# Editing a minibinder against PduB

Our target is the circularly permuted BMC domain of PduB, a bacterial microcompartment shell protein from Salmonella typhimurium.

Here is its sequence: EFVGTAIGDTLGLVIANVDTALLDAMKLEKRYRSIGILGARTGAGPHIMAADEAVKATNTEVVSIELPRDTKGGAGHGSLIILGGNDVSDVKRGIEVALKELDRTF

And here is our starting minibinder, 94 residues long: EIEFYLKPGITVEPKEFILDGNPTLLLKIYDSKGDLMLQLIAVRDKNGKVTYTIYFFDEDGNVFYRLKSKAKRLRITIKFLDEDGNPTEILEFN

Structure prediction before any mutation:
């Protein structure tokens, strides 16, 4: 299950200076100024582990985990981990850490 | 500002066009199998304000997460990464 795709089909996304309406729509606390999103086609386990490493190494927090609910067989067919941070540089670094952890593990 | 970091194998199909008089950007991002992972559509209205929506797709092609917001100015950067995590190509949209 931890054998990923040939290339790890993973993307990172950083939104700087988020609008408060976006934070409200995501039901997040308005103290974050930047949001990072880690999207992967791997199972949820490796994805969550990478996010854990990111928040340990940077001033970011995991603020949401989004998984498809109707996946066949129980394993995720894609997942999103959302990071929040005060400074955009913290969020960018968190995404970089997470992307590297996915390379090392899978 | 929105910055994408794409691992090897992920591809991007950008399209810029006019939708009812409004400059519009459509970005489709595909996984290594060619399946749609993410779609961003950004529309600039006559006052210069941009409304954007980002759709996230599972492997079955279903939207499982959606973000919509506004910005007075939206800069989008796409960084294609190599195996070491270094950018090899950068696309920018304003």
């Amino acid at each position: 299950e931890f054998v990923g795709t040939a290339i790890g089909d993973t993307l990172g996304l950083v939104i700087a200076n988020v609008d408060t309406a976006l934070l409200d729509a995501m039901k997040l606390e308005k103290r974050y100024r930047s949001i990072g999103i880690l999207g992967a086609r791997t199972g949820a386990g490796p994805h969550i582990m990478a996010a854990d490493e990111a928040v340990k190494a940077t001033n970011t927090e995991v603020v949401s985990i989004e998984l498809p609910r109707d996946t066949k067989g129980g394993a995720g067919h894609g997942s999103l981990i959302i990071l929040g941070g005060n400074d955009v540089s913290d969020v960018k670094r968190g995404i970089e850490v997470a992307l590297k952890e996915l390379d090392r593990t899978f | 500002e929105i910055e994408f970091y794409l691992k090897p194998g992920i591809t991007v199909e950008p399209k810029e066009f006019i939708l009812d008089g409004n400059p519009t950007l459509l970005l489709k991002i595909y996984d290594s199998k060619g399946d749609l992972m993410l779609q961003l559509i950004a529309v600039r209205d006559k006052n210069g304000k941009v409304t954007y929506t980002i759709y996230f797709f599972d492997e079955d092609g279903n939207v499982f997460y959606r973000l919509k917001s506004k910005a007075k100015r939206l800069r989008i950067t796409i960084k294609f990464l190599d195996e070491d995590g270094n950018p090899t190509e950068i696309l920018e949209f304003n």

Let's look at the site. The binder's first strand pairs with the target's backbone from Thr10 to Ala16. Later strands cover a hydrophobic patch that includes target Leu11, Ile37, Pro68 and Leu80, and around the edges lie the target's charged Asp9, Arg41, Lys92 and Asp103.

Every structure and binding outcome here is computed, and none is measured in an assay. We build each mutant on the best design so far, the parent sequence, and compare the two.

## 1. F4L, E59S and E83K

Binder Phe4 rests on target Leu13, binder Glu59 contacts target Arg41 and His77, and binder Glu83 grazes target Asp103. In the prediction, these edits seem to help binding, so all three enter the parent sequence.

Leu4 keeps the old contact, Lys83 stays peripheral, and Ser59 hydrogen-bonds to the backbone of target Gly76 and His77. A better-seated loop may explain the gain, but we can't credit one edit.

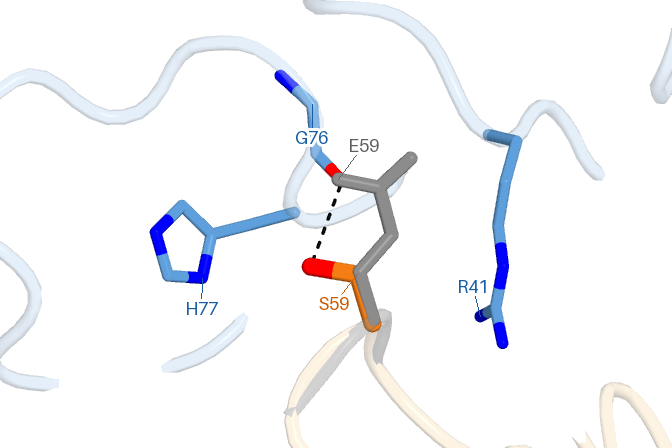
E59S beside target Arg41, Gly76 and His77, with the old side chain gray, the new one orange and target residues blue. Throughout, dashed lines are the polar contacts of just the one model drawn; the text follows the consensus of the predictions, so the two can differ.

## 2. Y65F

Binder Tyr65, on the sixth strand, lies against target Glu66, Leu80 and Ile82. Here's what Y65F does: it leaves predicted affinity about unchanged, and we keep the parent sequence.

Phenylalanine holds those contacts and adds target Met26, so the hydroxyl looks dispensable.

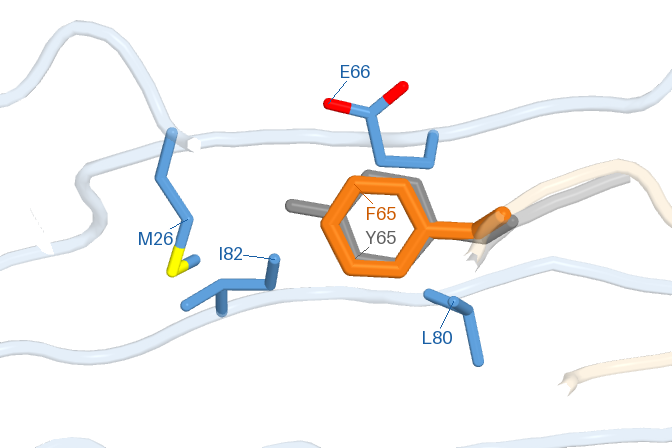
Y65F with target Met26, Glu66, Leu80 and Ile82.

## 3. K7P and S59E

Binder Lys7 pairs backbones with target Thr10, contacts target Leu99 and forms a salt bridge with target Asp103. Binder Ser59 holds target Gly76 and His77. If these edits are introduced, binding is expected to stay about the same, so neither is kept.

Proline, lacking an amide hydrogen, loses the backbone bond and only leans on target Thr10. Glu59 keeps the backbone bond to target His77. New contacts from binder Tyr5 may offset the losses.

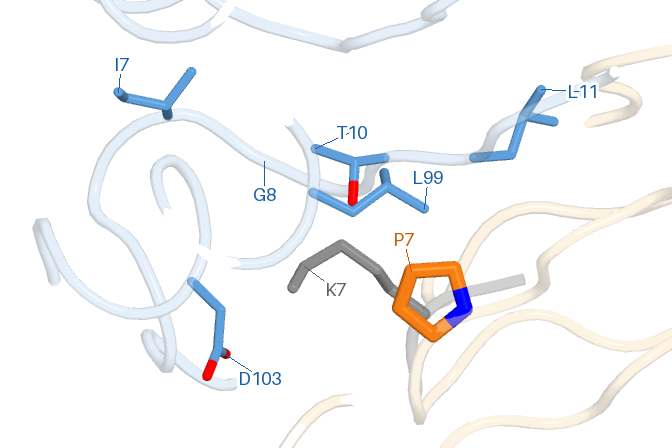
K7P with target Thr10, Leu99 and Asp103.

## 4. Y52A and S59L

Binder Tyr52, on the fifth strand, just brushes target Ile15 and Leu22, while binder Ser59 bonds to target Gly76 and His77. Once both edits are introduced, the modelled interaction persists much as before, and the parent sequence stays.

Ala52 makes no lasting contact, and Leu59 shifts to target Arg41, Asp70 and Lys72. This binder loop apparently has several ways to settle.

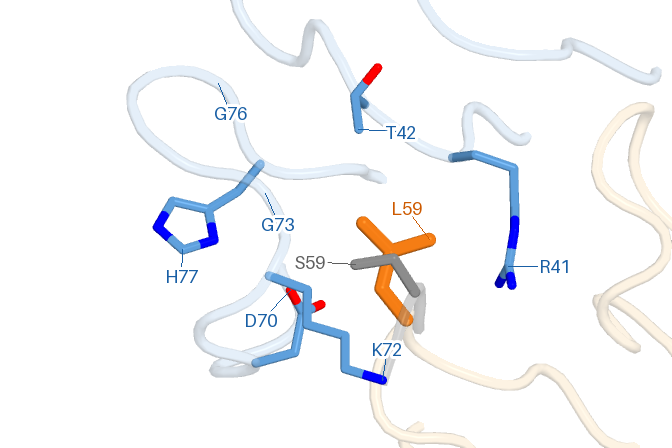
S59L with target Arg41, Asp70, Lys72, Gly76 and His77.

## 5. Y5S and M37H

Binder Tyr5, on the first strand, lies over target Gly12 and Leu99. Binder Met37, on the fourth, touches target Thr10, Leu11 and Ala40. This pair seems to hurt predicted binding, and we drop it.

Ser5 keeps the backbone bond to target Gly12 but loses the ring's packing. His37 contacts target Asp9, Leu11 and Arg41. Reduced hydrophobic contact is a plausible cause, at either position or both.

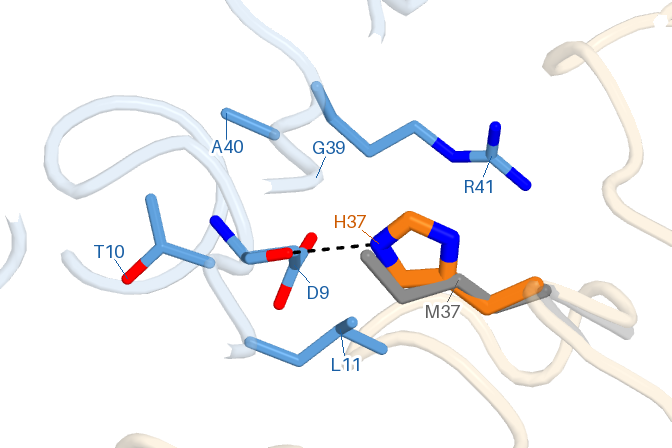
M37H with target Asp9, Thr10, Leu11, Ala40 and Arg41.

## 6. K7L, Y65F and K83E

Binder Lys7 forms a salt bridge with target Asp103, which binder Lys83 hardly reaches, and binder Tyr65 covers target Glu66, Leu80 and Ile82. Here's what the trio does: it keeps computed affinity about level. Nothing carries forward.

Leu7 retains the backbone bond to target Thr10 and trades the salt bridge for packing. The other two keep their contacts. Neither lysine's charge appears essential.

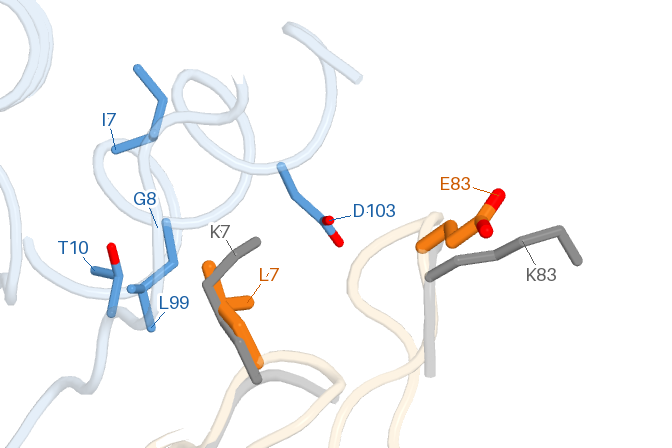
K7L and K83E with target Thr10, Leu99 and Asp103.

## 7. I2Y, M37L and D84H

Binder Ile2 skims target Leu13 through Ile15, and binder Met37 meets target Thr10, Leu11 and Ala40. The backbone of binder Asp84 bonds to target Lys100. If we introduce these edits, predicted binding stays about the same, and so does the parent sequence.

Tyr2 settles on target Leu13 and Ile15, Leu37 moves to target Arg41, and His84 keeps the backbone bond. Gains and losses may cancel.

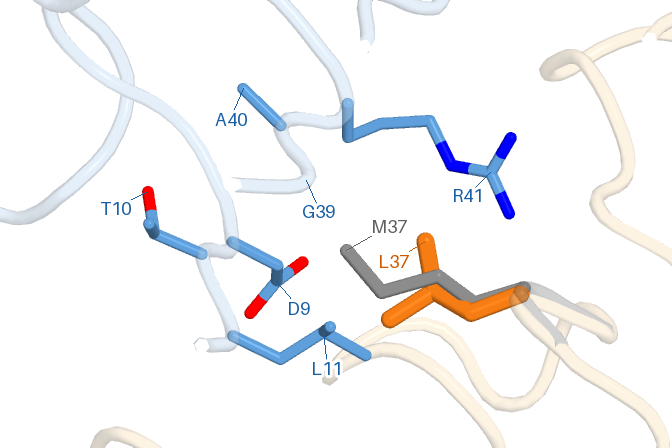
M37L with target Thr10, Leu11, Ala40 and Arg41.

## 8. K7L

Now we change only binder Lys7, the partner of target Thr10, Leu99 and Asp103. Once K7L is introduced, the predicted interaction is essentially unaltered, and we keep lysine.

Leucine touches the same residues and preserves the backbone bond. The salt bridge seems replaceable, as exposed ion pairs often are.

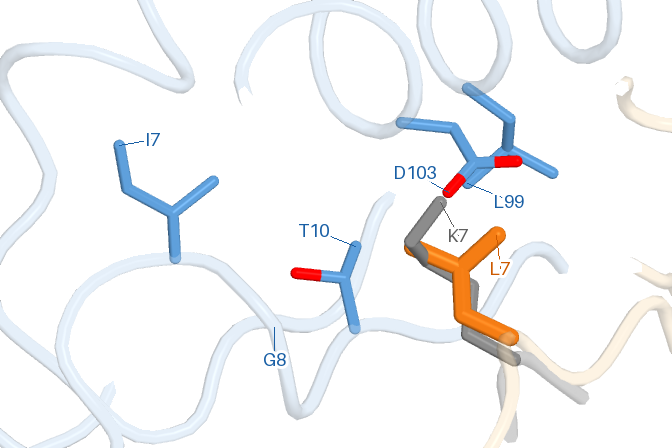
K7L with target Ile7, Thr10, Leu99 and Asp103.

## 9. S32K, D58Y and F64M

Binder Ser32 hydrogen-bonds to target Asp9, and binder Asp58 contacts target Arg41 and Pro68. Binder Phe64 spans target Glu66, Leu67, Pro68, Ser79 and Leu80. Together, the edits seem not to matter for predicted binding, and none is kept.

Lys32 loses its hydrogen bonds, and Met64 reaches only target Pro68 and Gly78. Tyr58, however, bonds to the target backbone from Pro68 to Asp70, which may compensate.

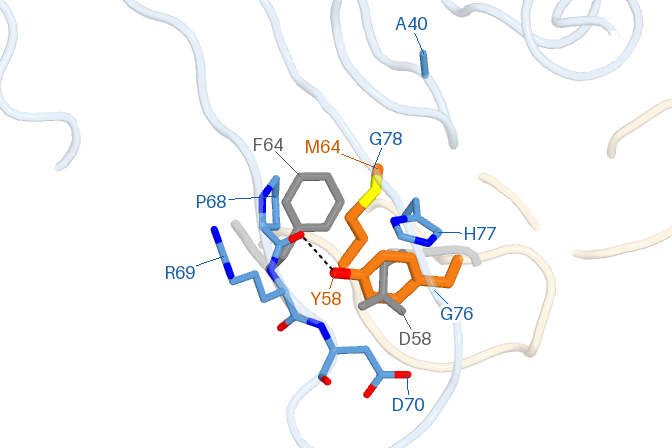
F64M and D58Y with target Pro68, Arg69, Asp70, His77 and Gly78.

## 10. Y5Q, I10F and D31Q

Binder Tyr5 covers target Gly12 and Leu99, and binder Ile10 touches target Asp9 and Thr10. Binder Asp31 pairs with target Arg41 but sits near the like charge of target Asp9. Here's what these edits do: they slightly lower predicted affinity, so the parent sequence stands.

Gln5 loses target Leu99, Phe10 adds target Leu11, and Gln31 replaces both charge interactions with hydrogen bonds. Losing the tyrosine ring is again a suspect, though so is the missing salt bridge.

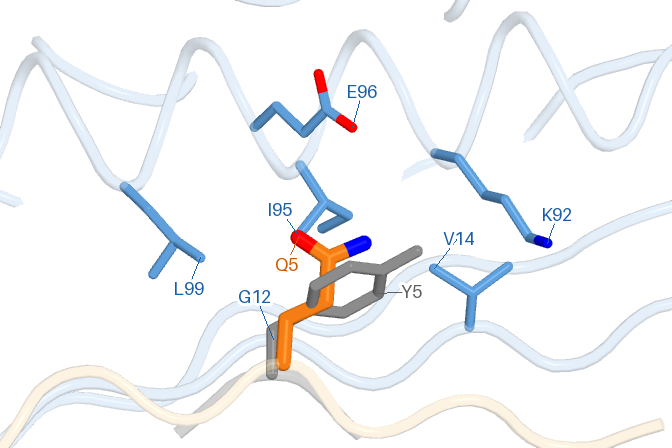
Y5Q with target Gly12, Val14, Ile95, Glu96 and Leu99.

## 11. F64M

This mutant changes just binder Phe64, whose ring extends from the sixth strand across target Glu66 to Pro68, Ser79 and Leu80. If F64M is introduced alone, binding is predicted to weaken. We keep phenylalanine.

Methionine touches target Pro68, Gly78 and Leu80, probably covering the patch less well than a flat ring. That suggests its companion edits masked a cost in mutant 9.

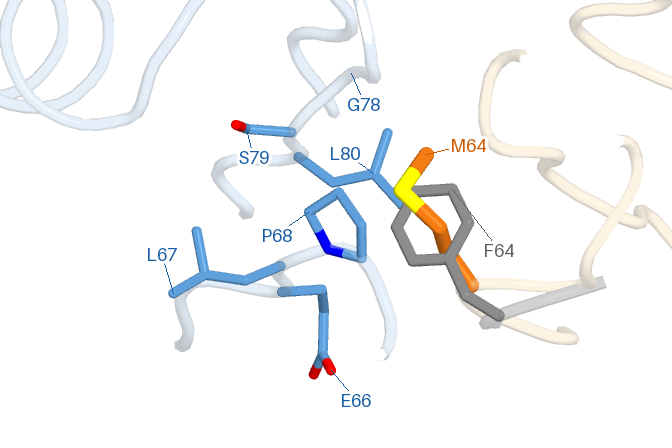
F64M with target Glu66, Leu67, Pro68, Gly78, Ser79 and Leu80.

## 12. E1L, L4Q and D58T

Binder Glu1 pairs backbones with target Ala16, binder Leu4 rests on target Leu13, and binder Asp58 contacts target Arg41 and Pro68. Once these edits are introduced, the modelled interaction weakens greatly, and we discard them.

All three new residues keep those contacts, which leaves the large drop unexplained locally. Nearby, binder Leu6 loses target Leu11, and binder Lys7 loses its backbone bond to target Thr10. Perhaps polar glutamine on a hydrophobic surface unsettles the strand, but that edit isn't isolated.

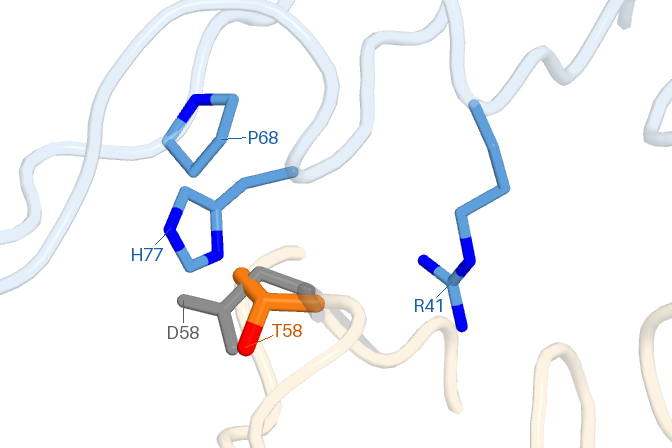
D58T with target Arg41, Pro68 and His77.

## 13. E3V and I10L

Binder Glu3 pairs backbones with target Val14 and forms a salt bridge with target Lys92. Binder Ile10 touches target Asp9 and Thr10. These edits seem to help predicted binding slightly, and both join the parent sequence.

Val3 keeps the backbone bond, while binder Glu1 takes over the salt bridge. Leu10 reaches target Leu11, and binder Tyr5 gains a hydrogen bond to target Glu96. Valine's preference for strands may contribute, though either edit could be responsible.

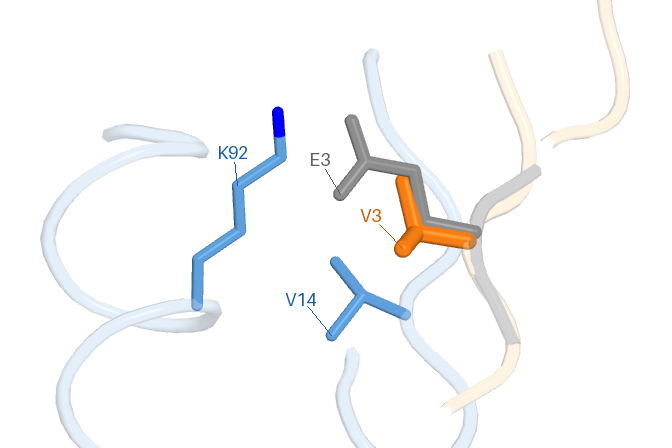
E3V with target Val14 and Lys92.

## 14. S69Q

Binder Ser69, on the sixth strand, touches Leu22 in a target helix. Here's what S69Q does: it raises predicted affinity slightly, and we carry it forward.

Glutamine keeps that contact and hydrogen-bonds to the backbone of target Asn17 and Asp19. Its extra length probably brings this loop within reach.

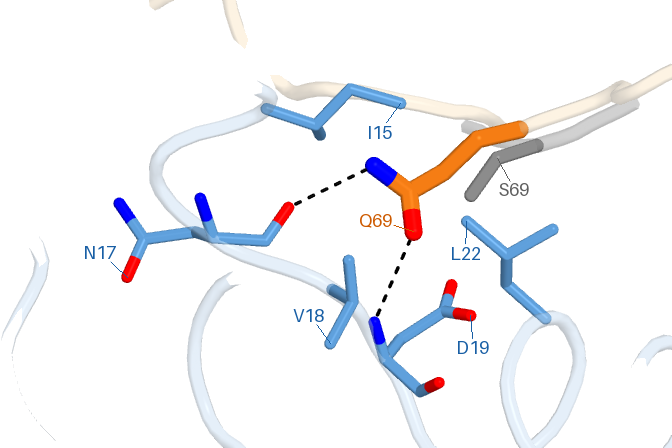
S69Q with target Asn17, Asp19 and Leu22.

## 15. L4F and L10I

Both edits restore starting residues. Binder Leu4 sits on target Leu13, and binder Leu10 on target Asp9 and Leu11. If we introduce the pair, binding is expected to stay about the same, so the leucines remain.

Phe4 and Ile10 keep those partners, with Ile10 adding target Thr10. Either hydrophobic pair appears to serve.

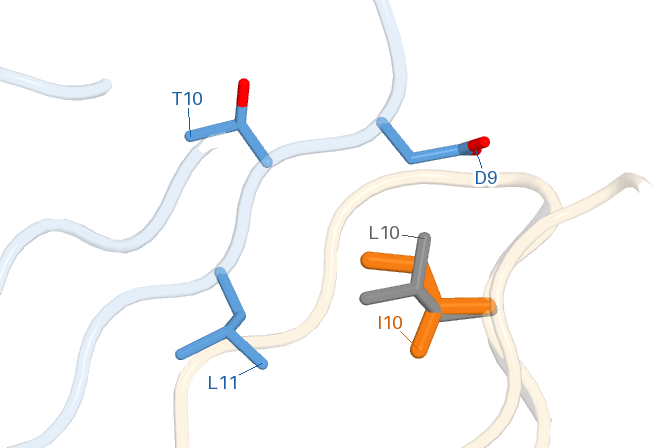
L10I with target Asp9, Thr10 and Leu11.

## 16. V3E

Binder Val3 meets target Val14 through its backbone. Once glutamate is restored, the computed interaction persists at about the same strength, and the parent sequence keeps valine.

Glu3 reclaims target Lys92 from binder Glu1, so the salt bridge simply changes hands. Valine alone probably doesn't explain the small gain in mutant 13.

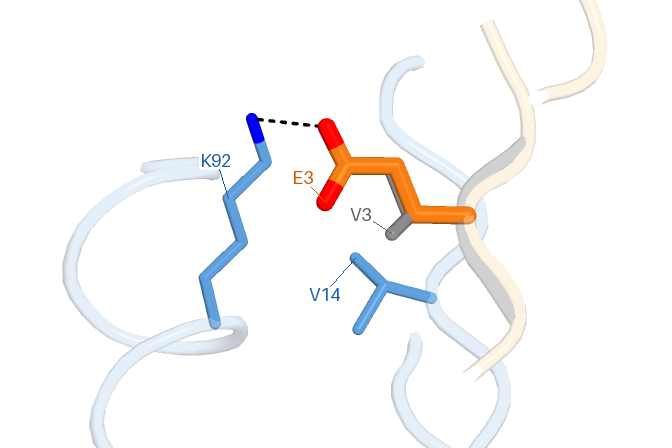
V3E with target Val14 and Lys92.

## 17. L67D

Binder Leu67, on the sixth strand, leans on target Leu22 and Met26. L67D seems not to matter for predicted binding, and isn't kept.

Aspartate retains only target Leu22, and binder Gln69 loses its bond to target Asn17. Burying a charge is usually costly, so this position may be partly exposed.

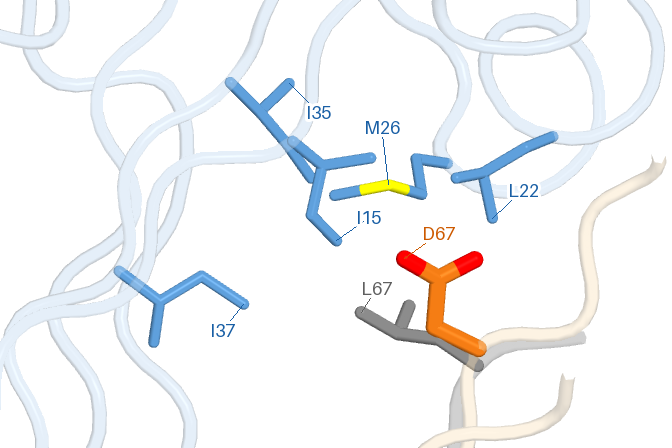
L67D with target Ile15, Leu22 and Met26.

## 18. S32R

Binder Ser32 hydrogen-bonds from its loop to target Asp9. Here's what S32R does: it leaves predicted affinity about where it is, so serine stays.

Arginine forms a salt bridge with target Asp9 and reaches target Val3, Thr5 and Gly8. Contacts near a chain end may be too mobile to add much, and binder Leu67 loses its packing meanwhile.

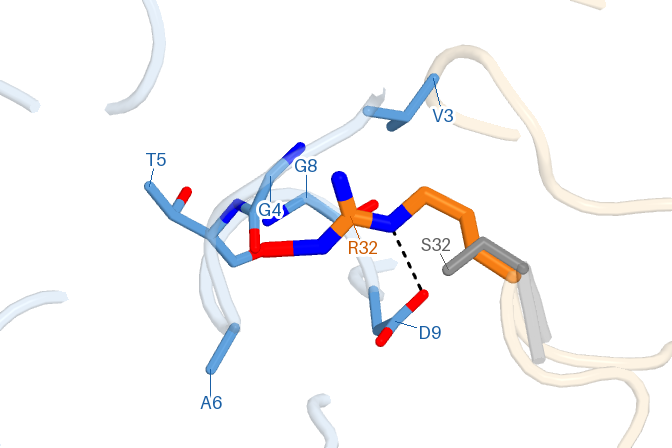
S32R with target Val3, Thr5, Gly8 and Asp9.

## What this target wants

The best design overall is mutant 14, carrying E3V, F4L, I10L, E59S, S69Q and E83K. It is predicted to bind far better than the start, and its interface is modelled with confidence.

Here is its sequence: EIVLYLKPGLTVEPKEFILDGNPTLLLKIYDSKGDLMLQLIAVRDKNGKVTYTIYFFDSDGNVFYRLKQKAKRLRITIKFLDKDGNPTEILEFN

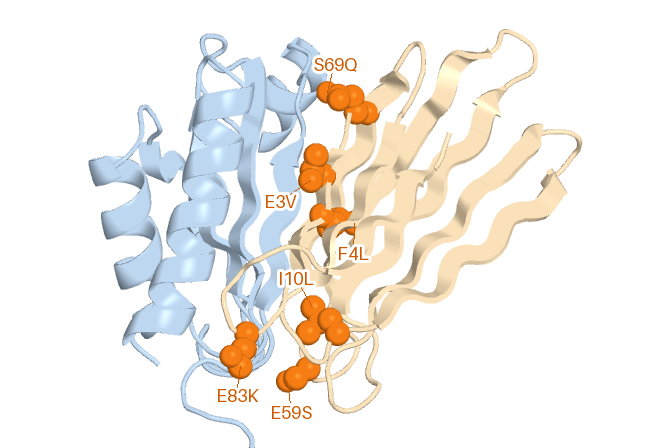
The final complex, with the target pale blue, the binder pale orange and side chains that differ from the start as orange spheres.

The predictions favor a binder whose backbone at positions 1, 3, 5 and 7 pairs with target Ala16, Val14, Gly12 and Thr10, supported by hydrophobic side chains. The clearest case is binder Phe64, over target Pro68 and Leu80, with the rings of binder Phe56 and Tyr65 nearby. Combined edits also point to tyrosine at binder position 5, leucine or phenylalanine at 4, and nonpolar residues at 10 and 37.

At the edges, the predictions favor polar groups that reach the target's backbone: binder Gln69 and, less certainly, Ser59. Salt bridges from binder positions 3, 7 and 32 make little predicted difference.

They argue against methionine at binder position 64 on its own and, more tentatively, against polar replacements such as glutamine at 4 or serine and glutamine at 5. They favor preserving the paired strand and its hydrophobic packing first, then adding hydrogen bonds around it.